Side-chain replacements in a nanobody directed against a dirigent protein

The chemical problem at this site, on a dirigent protein from a monocot (Liliopsida), was to cover a surface of mixed character. Aromatic and aliphatic side chains lay among serines, threonines and backbone polar groups, many of them on loops. A binder had to bury the nonpolar parts without stranding hydrogen-bonding groups away from water. All structures and binding outcomes described here came from a predictive model, and none was measured.

Target sequence: MAKLLLLLLLLTTTTTTMLAKQPYSFIQSQKPAPRPLQEKLTHLRFFWHDILSGPDPTAVQVAKAASTNASSSFFGLVNVIDDPLTEGPAMASKLVGRAQGFYASASQEGLGLLMAMNFAFMDGKYNGSTITILGRNAVFTAVREMPVIGGSGLFRLARGYVQAKTHNLDMTTGNAVVEYNCFVFHY

Starting nanobody (VHH) sequence: EVQLQASGGGLVQAGGSLRLSCAASGSDYIIYSRAWYRQSPGKERELVAKSGIWGPYYADSVKGRFTISNDAAKNTVDLQMNSLKPEDTAVYYCNANLVRWGSPTDQGPEVWGQGTQVTVSS

This is the structural model for those sequences.
Amino acid sequence: MAKLLLLLLLLTTTTTTMLAKQPYSFIQSQKPAPRPLQEKLTHLRFFWHDILSGPDPTAVQVAKAASTNASSSFFGLVNVIDDPLTEGPAMASKLVGRAQGFYASASQEGLGLLMAMNFAFMDGKYNGSTITILGRNAVFTAVREMPVIGGSGLFRLARGYVQAKTHNLDMTTGNAVVEYNCFVFHY
Amino acid sequence: EVQLQASGGGLVQAGGSLRLSCAASGSDYIIYSRAWYRQSPGKERELVAKSGIWGPYYADSVKGRFTISNDAAKNTVDLQMNSLKPEDTAVYYCNANLVRWGSPTDQGPEVWGQGTQVTVSS
């Protein structure tokens, strides 16, 4: 009776001590990864609107070099963007998200942009999820391919690519409407 | 091929105005940037104003006096020059940067128009 009770007390004491929490810790857990996740391929299509002119621009120039305006490519220009993403090419079309980030003119001898932006979705089942684009956009080529380097929410661990095709570009204002087809591998 | 034709130069009194025009002709290219340069005797050619997808730009010496604008109907880029000074006396050249839509590269040619003389007398 006494020996069994002492053994139960030792097991209870040991278990309780092992379960005591520490106040704060940098490493919370380290486990083997689960078995391989099932990938999905999601195809998203929408229209990106970059508005440089008028009373309500969606892009604002935040940086340039002293030589930028003399450059034929505006080399060194940086614009911050908050661009609507719509289901159709018209601005009045259903809003499905926003492209938020910046682009930089990063080519000395042509019109090549570094695009650094998140597509933040605001409609449907992907509301609150994002995909992240970091890529080269040679503006006047027919189709521009850029990588999806990640995502958030339902697009966590996303990879893939986008294809950008210009729908309309106003050569006097720089205002653009661009069709995006996004091919997103995620879980 | 695109060709540029500059016009509208002339003699004007200080404080007066002139309007330069640069007409583009030809096909096969999109003009994504247009500019006005000027060159005075004994000086290097300098950028005066630029219009384009990230424009406009003005040289400090002409800000508030000169206005660059596009006329889509005439396919021209115009330079409205107001409050002219004798130091604005120069040969004015128009310039364009070109690209073909769907080009496999991000590069395209640059073209220049013939100069037009602007003379501002005191």

Residues were numbered sequentially along each chain, without an antibody numbering scheme. In the starting model, the binder's CDR1 met target L111, F140 and M171. Its CDR2 reached from the helical N69 of the target across F74 to the strand residues L77 and L113, while CDR3 lay against target S72, the E109–L111 loop and F140. Each trial was built on the best design so far and compared with it.

Trial 1. I53N, in CDR2, was predicted to impair binding. The isoleucine had rested against target M171 and G174, whereas the asparagine variant could not be placed reliably on the target. Asparagine is similar in size but carries an amide that needs hydrogen-bond partners, so the result suggested that the surface near the methionine suited a nonpolar side chain. I53 was retained.

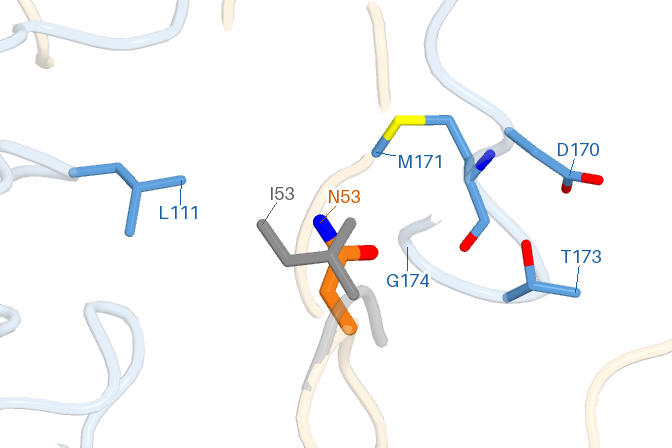
I53N near target L111, M171 and G174, with the old side chain in gray, the new one in orange and target residues in blue. Only one of the repeated predictions is pictured each time, with dashes for its possible hydrogen bonds; the text counts only contacts that most of the models share.

Trial 2. Q107Y, in CDR3, was predicted to be neutral. The glutamine had lain against target E109. The tyrosine instead met target G110 and formed a hydrogen bond to the backbone of L111. One set of loop contacts was apparently exchanged for another of similar value, and the replacement was not carried forward.

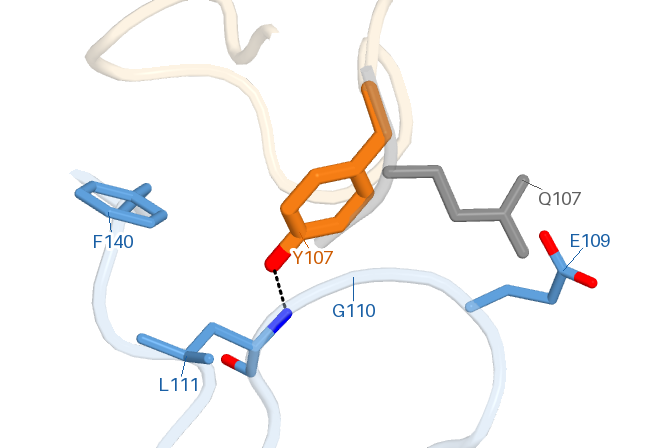
Q107Y beside target E109, G110, L111 and F140.

Trial 3. With Q107T, the design ranked about level with the best design so far. The shorter, branched threonine kept the glutamine's contact with target E109. Together with the tyrosine result, this suggested that binder position 107 was tolerant of differences in size and shape. Q107 stayed.

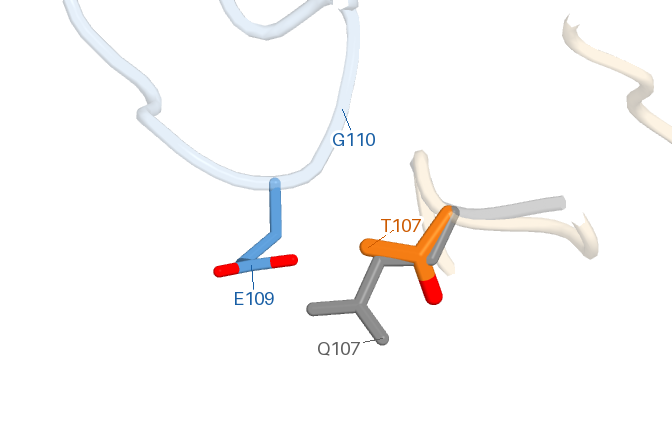
Q107T beside target E109 and G110.

Trial 4. S103L, also in CDR3, was predicted to be harmless but no improvement. Serine and leucine alike only grazed target F140 and T141, so the added hydrocarbon probably found little surface to bury. Binder W54 gained contacts with target L52 and Y103 in this model, without changing the outcome. The serine was kept.

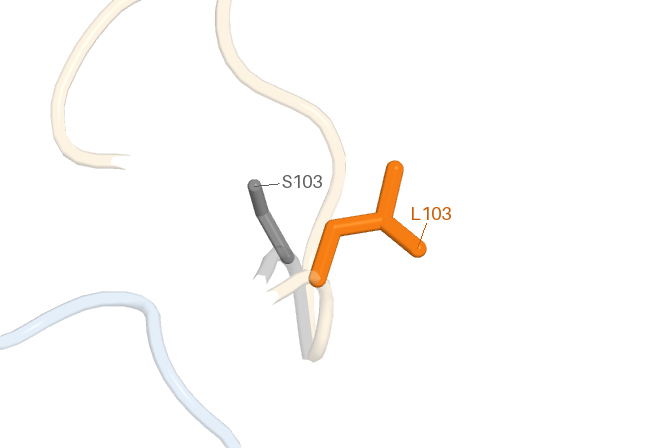
S103L, with no target residue near enough to be shown.

Trial 5. The calculation neither favored nor disfavored K50Y, in CDR2. The lysine had donated hydrogen bonds to the backbone of target N69 and S71 while leaning on F74. The tyrosine gave up those bonds but lay against S71 and F74. Elsewhere, binder W54 gained contact with target L52 and Y103, including a hydrogen bond to the latter. These gains may have offset the lost polar interactions, and the replacement was not adopted.

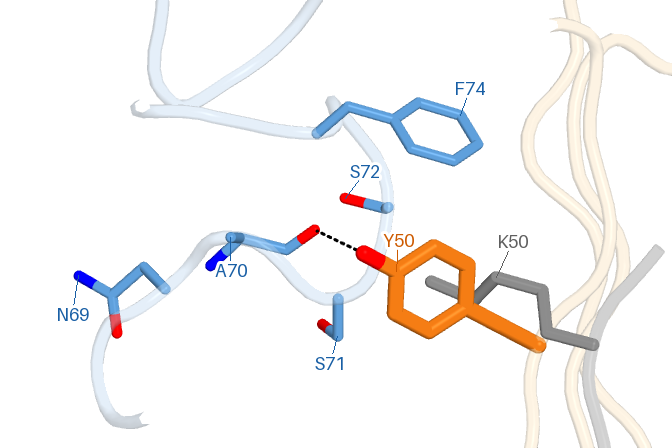
K50Y beside target N69, A70, S71, S72 and F74.

Trial 6. I30R, in CDR1, was predicted to improve binding. Both side chains touched target M171, which arginine can do through the aliphatic stretch below its charged tip. The differences lay elsewhere. Binder I53 gained a backbone-to-backbone hydrogen bond with M171, framework residue L47 reached target N69, and W54 reached target L52. In exchange, binder W101 lost target T166, and G102 lost its backbone hydrogen bond with target F140. No salt bridge appeared for the arginine, so its own contacts did not explain the gain, which may have reflected a shift in how the nanobody sat. This variant became the best design so far.

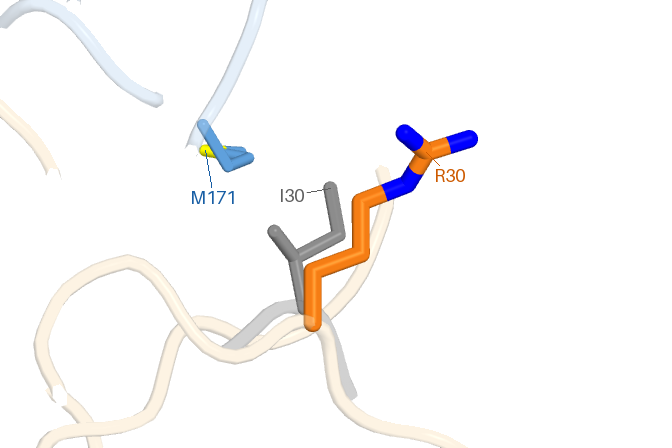
I30R next to target M171.

Trial 7. K50Y, now made in the design carrying R30, was strongly disfavored by the calculation. Here the lysine had contacted target N69 and F74 and hydrogen-bonded to the backbone of N69 and S71. With tyrosine, the model found no dependable arrangement of the complex. Because the same replacement had been neutral in trial 5, its effect depended on the rest of the binder. The R30 design possibly relied more on the lysine's flexible reach to backbone carbonyls. K50 was retained.

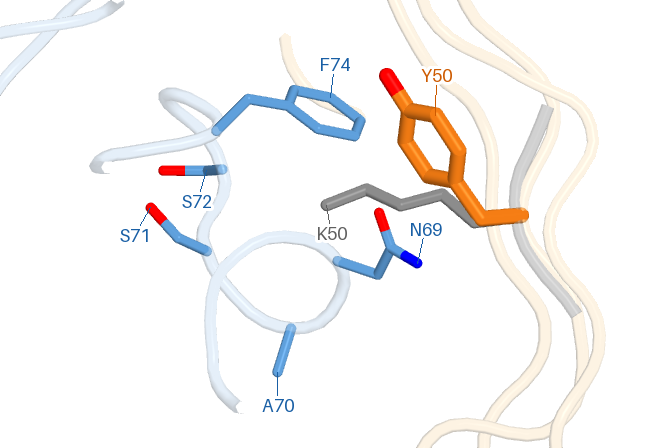
K50Y with target N69, A70, S71, S72 and F74 around it.

Trial 8. D106P, in CDR3, was predicted to be beneficial. In the starting model the aspartate had formed a salt bridge with target R136 and hydrogen bonds with target S107 and L111, but in the best design so far it merely touched G110. The proline lay against target F140 and T141 instead. Binder I53 also gained target F74, W54 hydrogen-bonded to target Y103, and W101 recovered target T166. A plausible reading was that an unpaired charge had given way to a nonpolar ring suited to the phenylalanine, perhaps also stiffening CDR3. P106 was carried forward with R30.

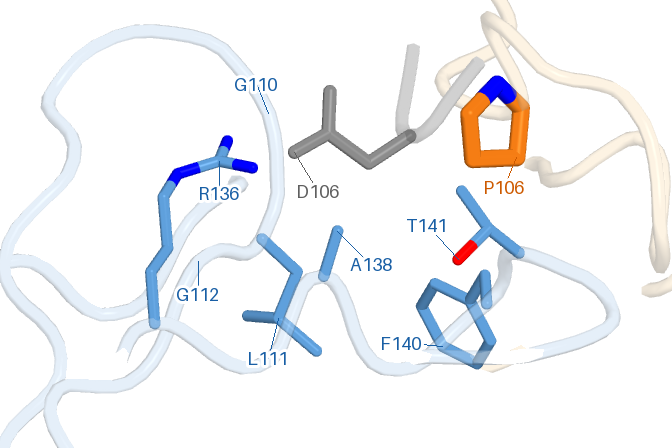
D106P among target G110, L111, R136, F140 and T141.

Trial 9. The CDR1 replacement I31S ranked much lower than the best design so far. Neither side chain made more than glancing contact with target M171, so direct contacts did not account for the penalty. Farther away, binder K50 lost its hydrogen bond to target N69 and its contact with F74, and L47 lost N69, although Y57 gained target A70. The isoleucine may have supported the binder's own loop structure, and it was kept.

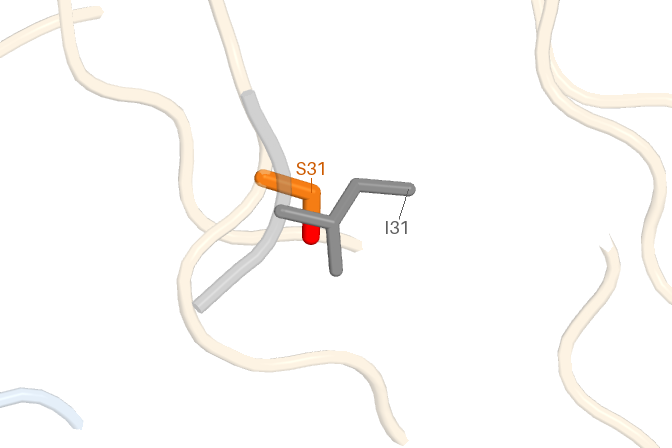
I31S, with no target residue close enough to appear.

Trial 10. I31L/P104A, spanning CDR1 and CDR3, was predicted to be strongly deleterious. L31 had no consistent contact with the target, and A104, like the proline, only brushed target T141. The losses at binder L47 and K50 matched those of trial 9, while K50 moved to target A70, hydrogen-bonding to its backbone, and binder Y32 gained target S72. The recurring pattern hinted that position 31 needed the shape of isoleucine as well as its hydrophobicity, but loss of the rigid proline could also have contributed. Neither replacement was kept.

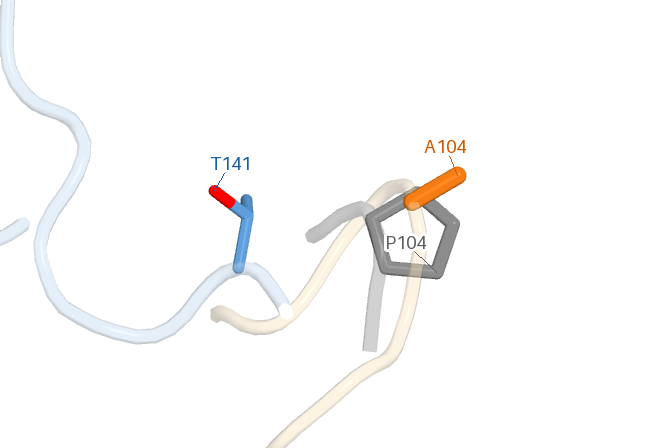
P104A, from the I31L/P104A pair, beside target T141.

Trial 11. S103Q was predicted to leave binding essentially unchanged. The glutamine remained at the fringe of target F140 and T141, as serine and leucine had. Since neither a larger polar side chain nor a larger nonpolar one mattered, this CDR3 position seemed to contribute little to the interface. S103 remained.

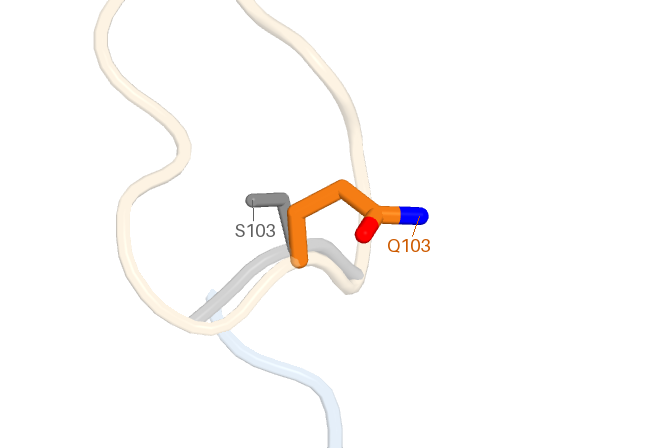
S103Q, shown without target residues because none lay close enough.

Trial 12. W54T, in CDR2, was predicted to be very harmful. The tryptophan had occupied a hydrophobic patch formed by target L52, F74, L77, Y103, L111 and L113, and had hydrogen-bonded to Y103. Threonine reached only F74. The small, partly polar side chain presumably left most of the patch uncovered, and the replacement was discarded.

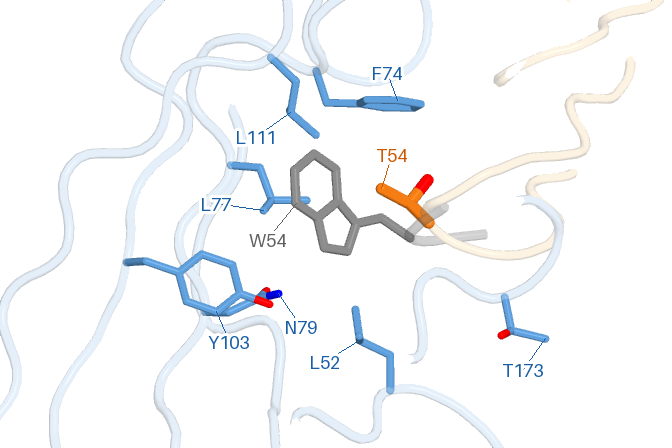
W54T facing target L52, F74, L77, Y103 and L111.

Trial 13. S33A/W54F, spanning CDR1 and CDR2, was favored by the calculation. The serine had scarcely reached target F74, whereas the alanine settled against its ring. F54 kept target F74, L77, Y103 and L111, but gave up L52, L113 and the hydrogen bond to Y103. Binder I53 also lost target G174. A phenyl ring thus appeared sufficient to cover the core of the patch, and removing the serine hydroxyl may have suited the nonpolar face of F74. Neither replacement was tested alone, so the gain could not be assigned to one of them. Both joined R30 and P106 in the best design so far.

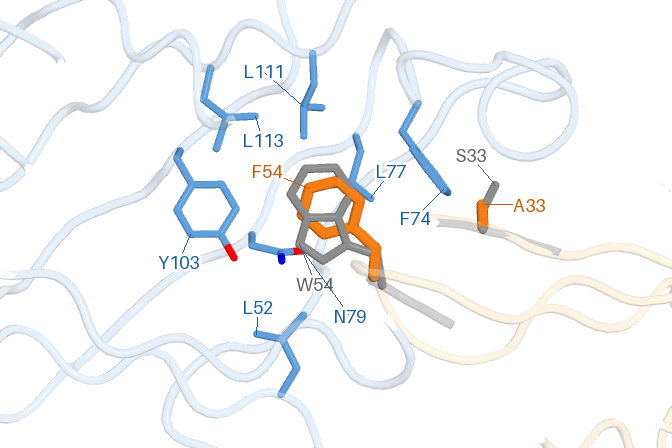
W54F and S33A, shown with target L52, F74, L77, Y103, L111 and L113.

Trial 14. G52L/N97L, in CDR2 and CDR3, was predicted to impair binding severely. The glycine had sat at the margin of target residues M171 to G174, while L52 of the binder pressed on target S72 and F74. At position 97, the asparagine's contact with S72 became marginal with leucine. Binder Y32 and A33 both lost F74, and L47 lost target N69. New contacts from binder K50 and Y57 to target A70, and from F54 to target L52, did not compensate. The bulk at position 52 may have displaced CDR1 from F74, although the two effects were not separated. The pair was rejected.

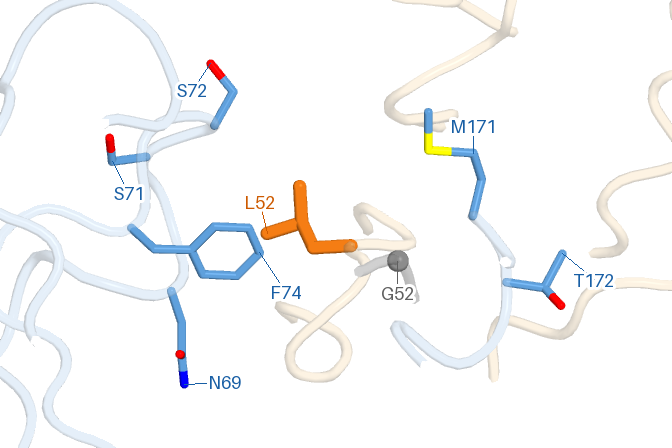
G52L, from the G52L/N97L pair, near target S72, F74, M171 and T172.

Trial 15. With A33V, in CDR1, the design ranked far lower. Valine still touched target F74, but the neighboring binder Y32 lost that ring, and L47 again lost target N69. Binder I53 gained a backbone hydrogen bond with target G174 and F54 reached target L52, without rescuing the outcome. The space beside F74 seemed to admit a methyl group but not a branched side chain. A33 was retained.

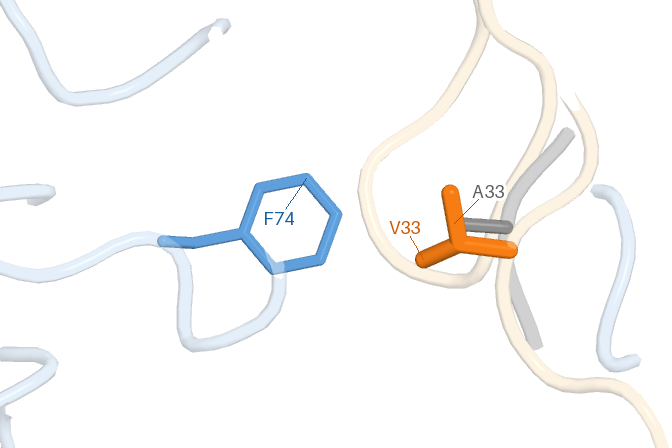
A33V against target F74.

The best design overall was that of trial 13, carrying I30R/S33A/W54F/D106P. It ranked far higher than the starting nanobody, and its interface was predicted with confidence.

Final nanobody sequence: EVQLQASGGGLVQAGGSLRLSCAASGSDYRIYARAWYRQSPGKERELVAKSGIFGPYYADSVKGRFTISNDAAKNTVDLQMNSLKPEDTAVYYCNANLVRWGSPTPQGPEVWGQGTQVTVSS

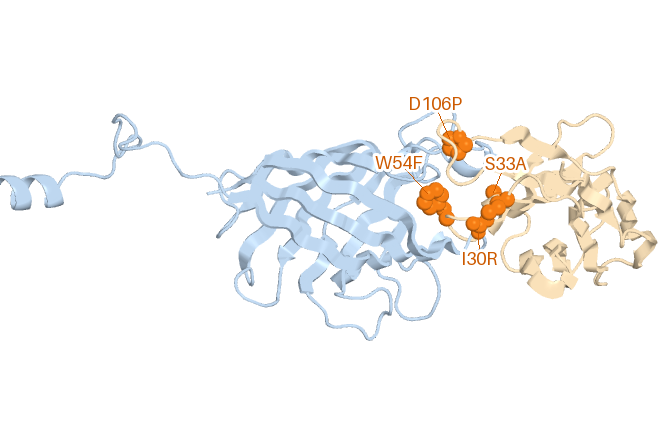
The complete final complex, with the target in pale blue, the binder in pale orange and side chains that differ from the start as orange spheres.

The predictions favored a binder that closely covered the target's nonpolar residues. Target F74 was surrounded by binder Y32, A33, K50, I53 and F54. Target F140 was met by Y32, I53, V99, W101 and P106, and target M171 by R30, I53, V99 and W101. Of these binder residues, Y32, V99 and W101 were never varied, so their importance rested on contacts alone.

The preferred side chains were an aromatic ring at binder position 54 for the patch around target L77, Y103 and L111, a nonpolar residue at 53, a small one at 33, arginine at 30 and proline at 106. Lysine at 50 supplied a hydrogen bond to the target backbone at N69, and positions 103 and 107 tolerated every replacement tried. The predictions argued against a polar amide at 53, a small side chain at 54, valine at 33, tyrosine at 50 once R30 was present, and the paired leucines at 52 and 97. They also favored leaving I31 in place, despite its marginal contact with the target.